The target is an OsmC family peroxiredoxin from Alphaproteobacteria. Its binding site combines several helices with the loops beside them, and presents a mixture of hydrophobic side chains, charged groups and exposed backbone. The binder is a 64-residue miniprotein with two helices. All structures and effects described here are predictions from a structural model, plausible but untested by experiment.

Target sequence: MQNQRRLPPEPLNGVDIPGLLATIRLVADQPELAQFQFRTCNEWVHGTHSRSAFVGFAGAGRELKHERFYFADTDHPAVLCGKGSAPTPVEWILHGLAGCLMAGIANDAAARGIRLTKVKCSVSGDIDLRGIFGAPCAIRNGFSDITVTFDISGEATGEMLEALVANSRARSAVFDILTAGVPISVNVRAQH

Starting binder sequence: MTIEEHLIEIYELYYENRAIFKEYRKNKKAGSPEGKIRLKELEKQAYKVFKKQDKLLDRFLGND

Folding the sequences together gives this model.
Amino acid sequence: MQNQRRLPPEPLNGVDIPGLLATIRLVADQPELAQFQFRTCNEWVHGTHSRSAFVGFAGAGRELKHERFYFADTDHPAVLCGKGSAPTPVEWILHGLAGCLMAGIANDAAARGIRLTKVKCSVSGDIDLRGIFGAPCAIRNGFSDITVTFDISGEATGEMLEALVANSRARSAVFDILTAGVPISVNVRAQH
Amino acid sequence: MTIEEHLIEIYELYYENRAIFKEYRKNKKAGSPEGKIRLKELEKQAYKVFKKQDKLLDRFLGND
């Protein structure tokens, strides 16, 4: 029988729980530190291929940098007359949704003391490309439906594992922007 | 509650869960009539831990 408390030898689920809890308390106490701006710059490469760079962001009251530069490419597949050199833009949206939900599950489980053993999800979206090609005008441009399916196991009841997914969905920034929308401004500086 | 108090609860629940599910897997593999009764007891214990886990983050955030 264990006579004294001990901490796990590694962070639970790879999450820095003390750091997570401290951050939550700090932004609750100082809301101005919760103000973040995430950024990317994208440059056209050739045809339907473009590349984004992710270098810095603002948050916690200051300008921050990622520990290294990150890049993501987009392109169309050959069937849509692209080079197929990278995932399509809409596939990156599905990736962002999956990543947001997954991070929420990992943090929520760790903050509750739940060990996860397997978390996988599949994400699909249906789209009618007549919308983006402009023929005819009644077809929406974007996904008509997105489906997310989770396979989750861990040291918790089935009900608690389902709750982790539901909690992540309820708190997901990407889920929110996809289901409620967000205002977008487009400004152009044209030169000839 | 302080961050330290919440951490203590998180790790107590972690170790409690580990013990419950270790014994659960052992009894499920054995398949005996006594093991089946014990599995039901362990499920009740898991539900008790579930209730604590479900409320823990809300208490930390002050959501009652």
């Amino acid at each position: 029988m264990q006579n004294q408390r001990r901490l796990p030898p590694e962070p639970l689920n790879g999450v820095d729980i003390p750091g997570l809890l401290a951050t939550i308390r700090l932004v609750a106490d100082q809301p101005e530190l919760a103000q973040f701006q995430f950024r990317t710059c994208n440059e056209w490469v050739h045809g339907t291929h473009s590349r984004s760079a992710f270098v810095g962001f603002a948050g916690a009251g200051r300008e921050l940098k990622h520990e290294r530069f990150y890049f993501a490419d987009t392109d169309h597949p050959a069937v849509l007359c692209g080079k197929g050199s990278a995932p399509t833009p809409v596939e990156w949206i599905l990736h962002g949704l999956a990543g947001c939900l997954m991070a929420g599950i990992a943090n929520d489980a760790a903050a509750r003391g739940i060990r996860l053993t397997k978390v996988k999800c599949s994400v699909s979206g249906d789209i009618d490309l007549r919308g983006i090609f402009g023929a005819p005008c009644a077809i929406r441009n974007g996904f008509s439906d997105i489906t997310v399916t989770f396979d989750i196991s861990g040291e918790a009841t089935g009900e608690m594992l389902e709750a982790l997914v539901a909690n992540s969905r309820a708190r997901s920034a990407v889920f929110d922007i996809l289901t409620a929308g967000v205002p977008i401004s487009v400004n152009v500086r044209a030169q000839h | 509650m302080t961050i330290e108090e919440h951490l203590i609860e998180i790790y107590e629940l972690y170790y409690e869960n580990r013990a419950i599910f270790k014994e659960y897997r052992k009894n499920k593999k054995a398949g005996s009539p006594e093991g089946k009764i014990r599995l039901k007891e362990l499920e009740k214990q898991a539900y008790k831990v579930f209730k604590k886990q479900d409320k823990l983050l809300d208490r930390f955030l002050g959501n009652d």

Each step alters the parent sequence, meaning the best design so far. Changes are always in the binder.

We begin with tyrosine 15 to isoleucine and phenylalanine 50 to arginine. Tyr15, in the first helix, lies against target Arg6, Leu7 and Pro8 and hydrogen bonds to the Leu7 backbone. Phe50, in the second, rests on target Glu159 and Met160. The predicted effect is that binding gets weaker. The model finds no reliable placement for the variant, perhaps because both helices lose an aromatic contact.

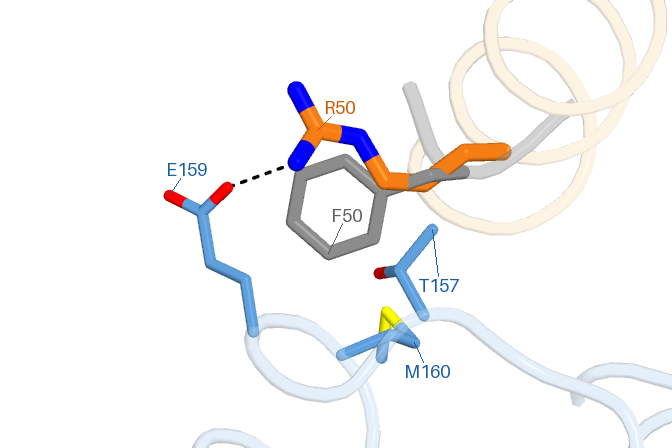
Phenylalanine 50 to arginine near target Thr157, Glu159 and Met160, with the old side chain gray, the new one orange and target residues blue. In every panel, a dashed line is a polar contact in that particular model; a bond that most other predictions lack is treated as absent in the text.

The next step pairs tyrosine 15 to leucine with arginine 18 to methionine. Tyr15 holds the same target loop, while Arg18 forms a salt bridge with target Glu155, close to the like charge of target Arg115. What these changes do, in the model, is reduce binding. Again the binder's position is uncertain. Leucine cannot supply tyrosine's hydroxyl, nor methionine a salt bridge, and either loss could matter.

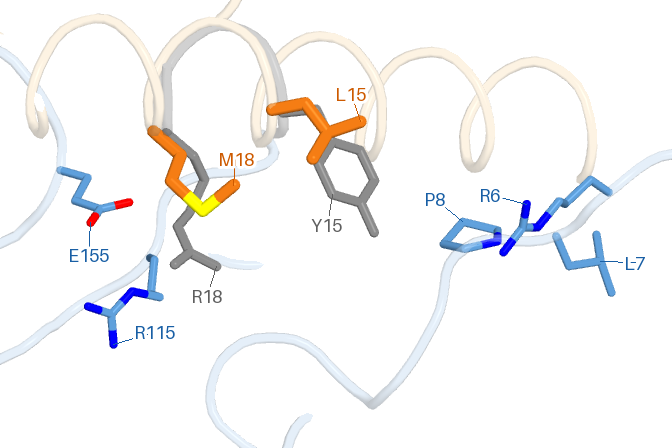
Tyrosine 15 to leucine and arginine 18 to methionine, with target Arg6, Leu7, Pro8, Arg115 and Glu155.

In the second helix, we change glutamine 53 to asparagine and leucine 57 to proline. Gln53 makes a backbone hydrogen bond with target Arg112 and touches Ile114; Leu57 grazes target Asp108, Ala111 and Arg112. The binder is predicted to bind less tightly, and no dependable complex emerges. Proline, lacking the amide hydrogen a helix needs, is the natural suspect.

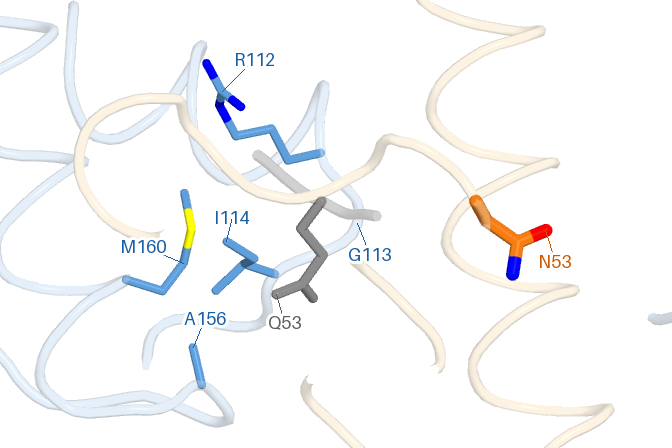
Glutamine 53 to asparagine, overlaid on the parent's pose near target Arg112, Gly113 and Ile114.

Glutamine 53 to asparagine returns, now with lysine 55 to asparagine, at a position with no lasting target contact. Given these changes, the binder is expected to bind much as before, so the parent stays. Asn53 hydrogen bonds to the backbone of target Ala111 and lies against Arg112. This tolerance strengthens the case against the proline.

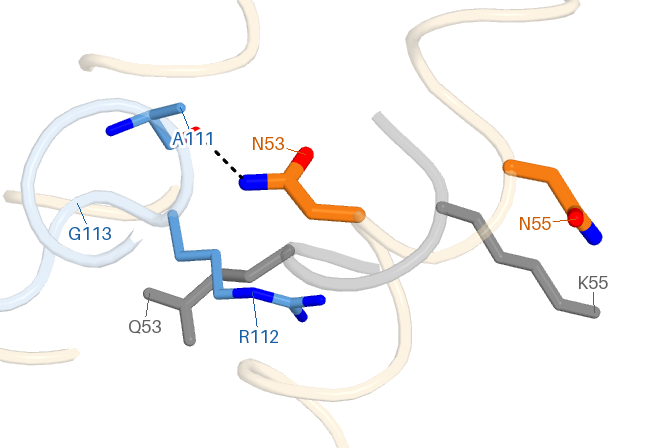
Glutamine 53 to asparagine and lysine 55 to asparagine, with the parent overlaid on the variant's pose near target Ala111, Arg112 and Gly113.

Next come glutamate 12 to aspartate and leucine 57 to phenylalanine. Glu12, in the first helix, forms a salt bridge with target Arg5, and Leu57 only skims the surface. This variant is predicted to be the stronger binder by far, and becomes the parent sequence. Asp12 pairs with target Arg6, and Phe57 settles onto target Ala111 and Arg112. The binder also shifts, bringing its Tyr11 and Tyr14 against target Pro9. The larger ring plausibly fills space that leucine left open, although either change could contribute.

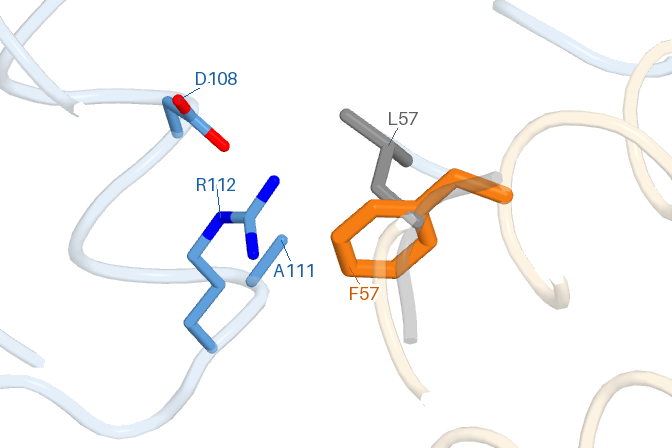
Leucine 57 to phenylalanine beside target Asp108, Ala111 and Arg112.

We then change aspartate 12 to serine and tyrosine 47 to glutamine. Asp12 bridges to target Arg6, and Tyr47, in the second helix, brushes target Glu159 and Met160. The computed effect is that binding gets neither stronger nor weaker, and the parent is retained. Ser12 loses the bridge, while Gln47 hydrogen bonds to target Thr157 and Glu159. Either the bridge matters little or the new bonds compensate.

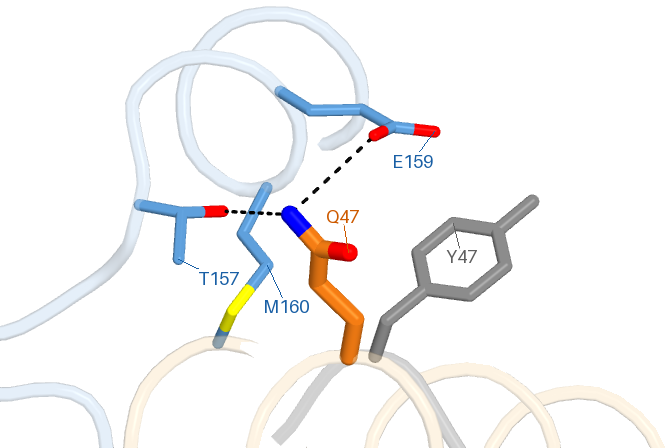
Tyrosine 47 to glutamine near target Thr157, Glu159 and Met160.

The following step makes two changes in the first helix, asparagine 17 to aspartate and arginine 25 to glutamine. Asn17 hydrogen bonds to the backbone of target Arg112 and Gly113, and binder Arg25 pairs with target Glu155. What the pair does is sharply reduce predicted binding. The model cannot place the variant with confidence. Both changes make the binder more negative near Glu155, and aspartate probably sits poorly against backbone carbonyl oxygens.

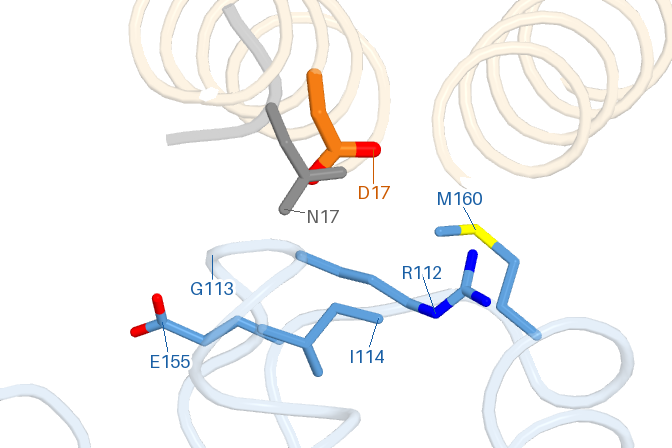
Asparagine 17 to aspartate, with target Arg112, Gly113, Ile114 and Glu155.

Now consider tyrosine 11 to glutamate and tyrosine 15 to arginine. Tyr11 covers target Pro8, Pro9 and Leu21; Tyr15 touches target Pro9 and bonds to the Leu7 backbone. With these changes, the modelled binder holds the target far less tightly. Glu11 scarcely reaches target Arg6, and Arg15 lies against that residue alone. Flat aromatic rings stack well on prolines, and flexible charged side chains are probably poor substitutes.

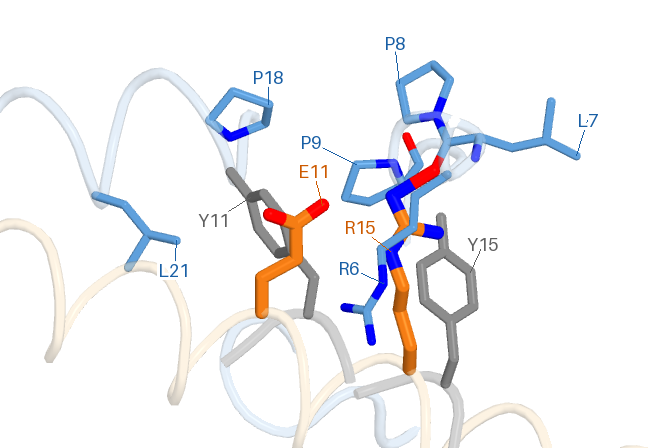
Tyrosine 11 to glutamate and tyrosine 15 to arginine, with target Arg6, Leu7, Pro8, Pro9 and Leu21.

Asparagine 17 to leucine and tyrosine 47 to phenylalanine revisit a residue bonded to the target backbone and one at the fringe. Given both, the binder is expected to bind no differently, and neither is kept. Leu17 nestles against target Arg112, Ile114 and Met160, and Phe47 meets target Glu159. Hydrophobic packing can apparently stand in for the hydrogen bonds at position 17.

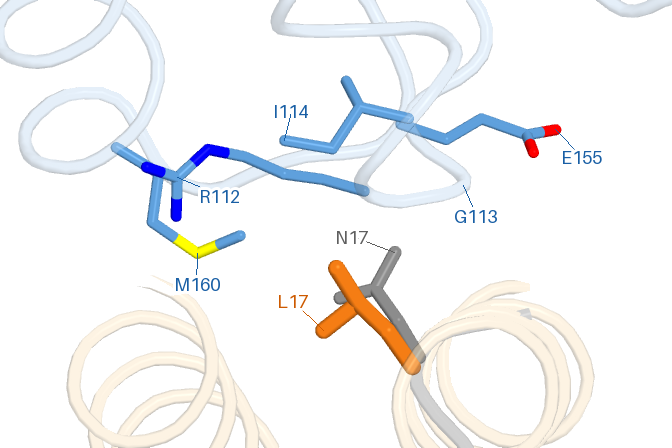
Asparagine 17 to leucine among target Arg112, Gly113, Ile114 and Met160.

We next try isoleucine 8 to phenylalanine and leucine 61 to methionine. Ile8, in the first helix, has no consistent partner here, and Leu61, late in the second, grazes target Ile24, Arg25 and Ala28. The variant is predicted to be about as strong a binder as its parent, which stays. Phe8 reaches target Arg6 and Met61 touches Ile24, but such peripheral contacts seem to add little.

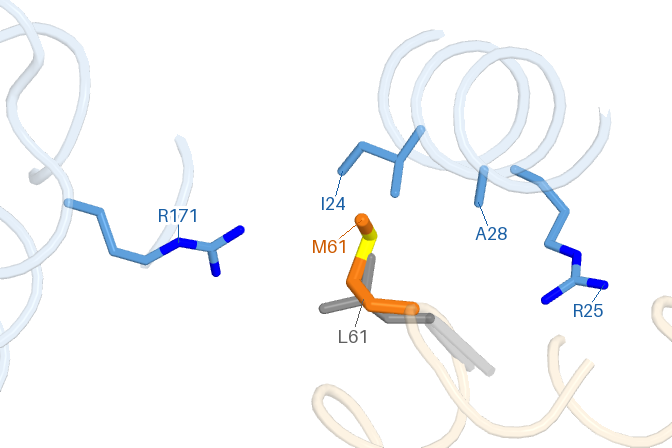
Leucine 61 to methionine near target Ile24, Arg25 and Ala28.

Tyrosine 15 to histidine and arginine 25 to phenylalanine replace the binder's partners for target Leu7 and Pro9 and for target Glu155, respectively. The predicted effect is weaker binding. His15 keeps the hydrogen bond to the Leu7 backbone but trades Pro9 for target Arg5, and Phe25 touches Glu155 without a salt bridge. The lost proline contact, the lost charge pair, or both may be responsible.

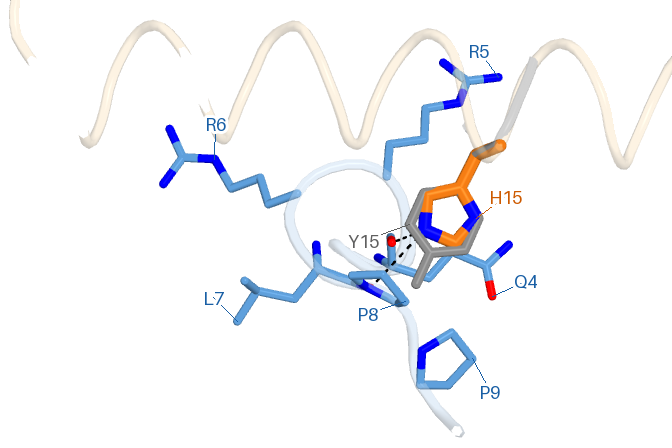
Tyrosine 15 to histidine beside target Arg5, Leu7, Pro8 and Pro9.

The next changes are isoleucine 10 to leucine and aspartate 54 to glutamine. Ile10, in the first helix, contacts target Leu21, and Asp54, in the second, forms a salt bridge with target Arg112. What they do, according to the model, is greatly reduce binding. Leu10 now meets Arg112, Gln54 hardly reaches it, and binder Asn17 and Phe57 lose their contacts with it. The network around this arginine seems disrupted, though we cannot assign that to one change.

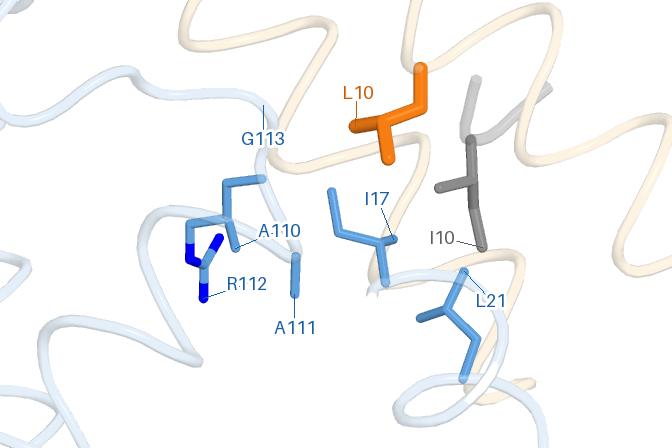
Isoleucine 10 to leucine, with target Ile17, Leu21, Ala111 and Arg112.

We turn to phenylalanine 21 to tryptophan and tyrosine 47 to leucine. Phe21, in the first helix, lies on target Glu155, Ala156 and Met160, while Tyr47 remains at the edge. The binder is predicted to bind more tightly, and this variant becomes the parent sequence. Trp21 covers target Glu155, Ala156 and Thr157 and hydrogen bonds to the Glu155 backbone; Leu47 touches target Glu159. Tryptophan, whose ring offers a hydrogen bond donor that phenylalanine lacks, is the likelier source of the gain, but it is not tested alone.

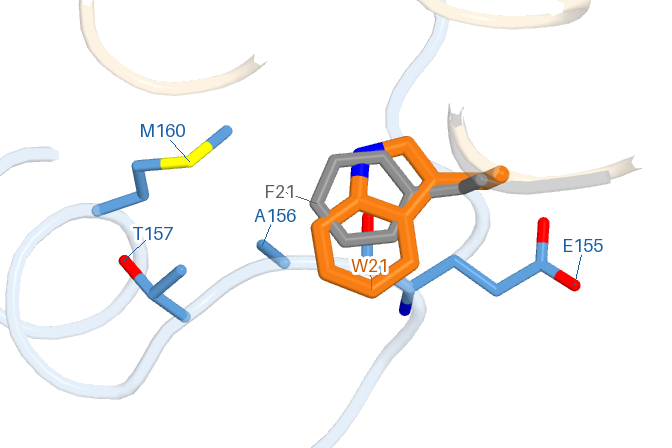
Phenylalanine 21 to tryptophan against target Glu155, Ala156, Thr157 and Met160.

Leucine 39 to methionine and valine 49 to isoleucine alter second-helix residues with no regular target contact. Given these, the binder is expected to bind about as well, so the parent stands. Neither new side chain engages the target, which probably explains the result.

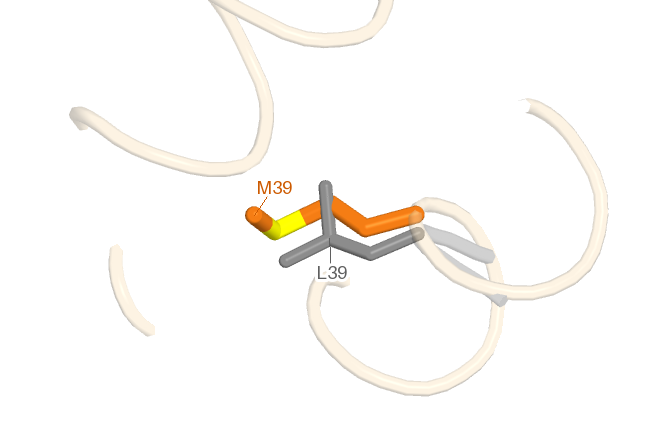
Leucine 39 to methionine, with no target residue near enough to show.

In the same helix, we change glutamate 43 to phenylalanine and phenylalanine 50 to asparagine. Glu43 touches target Thr157. Phe50 now sits among target Arg112, Ile114, Met160, Ala163 and Leu164. This variant is predicted to be much the weaker binder. Phe43 still meets Thr157, but Asn50 retains only Met160. A small polar side chain probably leaves this largely hydrophobic pocket unfilled.

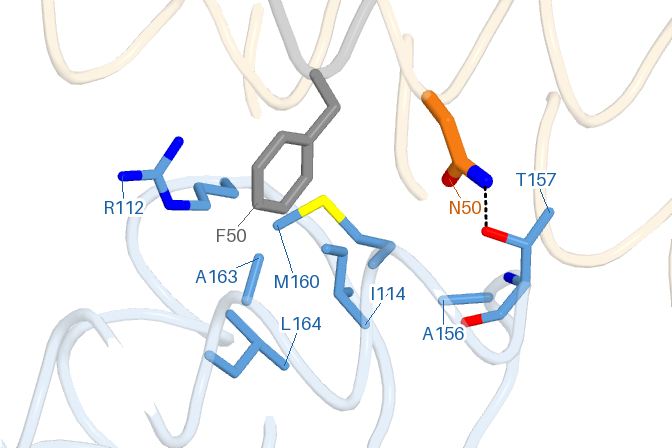
Phenylalanine 50 to asparagine among target Arg112, Ile114, Met160, Ala163 and Leu164.

Valine 49 to isoleucine is next combined with leucine 61 to alanine. Val49 is clear of the target, and Leu61 makes only glancing contact. The computed effect is that binding stays about the same, and the parent is kept. Ile49 finds no partner and Ala61 still skims target Ile24 and Ala28, suggesting that bulk at position 61 is unnecessary.

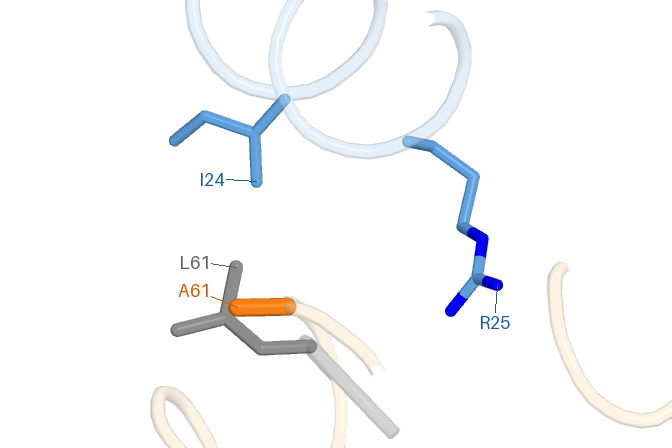
Leucine 61 to alanine near target Ile24 and Arg25.

Leucine 61 to alanine also appears with arginine 59 to lysine, nearby in the second helix and without a stable target partner. What these changes do is leave predicted binding, and the parent, as they were. Lys59 and Ala61 only brush the target around its Arg25, so little seems gained or lost.

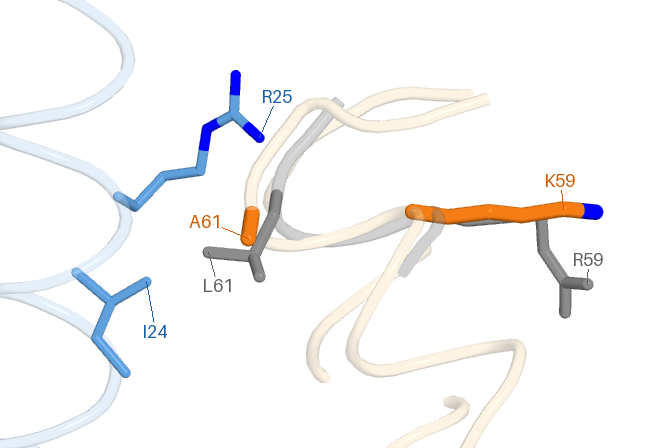
Leucine 61 to alanine and arginine 59 to lysine near target Ile24 and Arg25.

Another step joins arginine 59 to lysine with leucine 7 to lysine. Arg59 is free of the target, while binder Leu7, in the first helix, rests on target Leu21. The binder is predicted to bind about as tightly, and the changes are not adopted. Lys7 only grazes Leu21, and Lys59 has no steady partner. New contacts, from binder Tyr15 to target Arg6 and binder Arg18 to the target Gly113 backbone, may offset the loss.

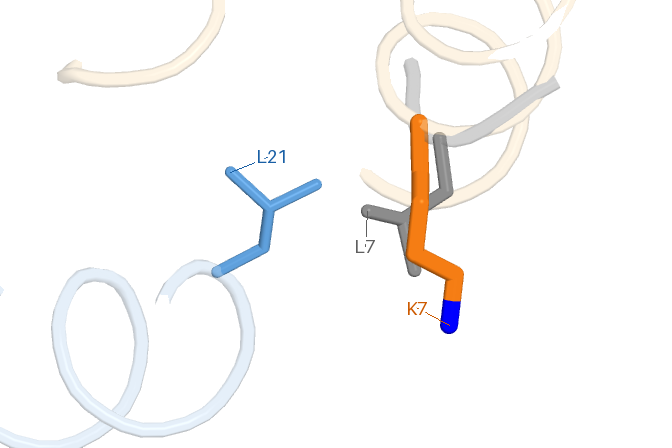
Leucine 7 to lysine beside target Leu21.

The best design overall carries glutamate 12 to aspartate, phenylalanine 21 to tryptophan, tyrosine 47 to leucine and leucine 57 to phenylalanine. It is predicted to bind far better than the starting design, with a confidently modelled interface.

Final binder sequence: MTIEEHLIEIYDLYYENRAIWKEYRKNKKAGSPEGKIRLKELEKQALKVFKKQDKLFDRFLGND

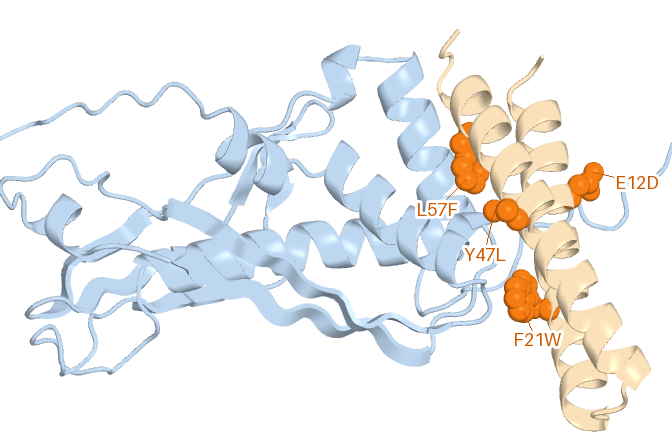
The final complex, with the target pale blue, the binder pale orange and the side chains that differ from the start as orange spheres.

Since changes come in pairs, individual contributions remain inferences, but the predictions favor aromatic side chains across this site. Binder Tyr11, Tyr14 and Tyr15 cover the target loop around Pro8 and Pro9, and every variant lacking Tyr15 fares worse. Phe50 fills the pocket lined by target Ile114, Met160 and Leu164, Phe57 covers target Ala111 and Arg112, and Trp21 adds a backbone hydrogen bond at target Glu155. Ile10 and Phe60 meet target Leu21.

The predictions also favor complementary charges: binder Asp54 opposite target Arg112, and binder Arg18 and Arg25 opposite target Glu155. Position 17 accepts asparagine or leucine, and positions 7, 8, 12, 47, 59 and 61 tolerate the substitutions tried. The predictions argue against small or charged replacements for the central aromatic rings, removal of those complementary charges, a negative charge at position 17, and proline within the second helix.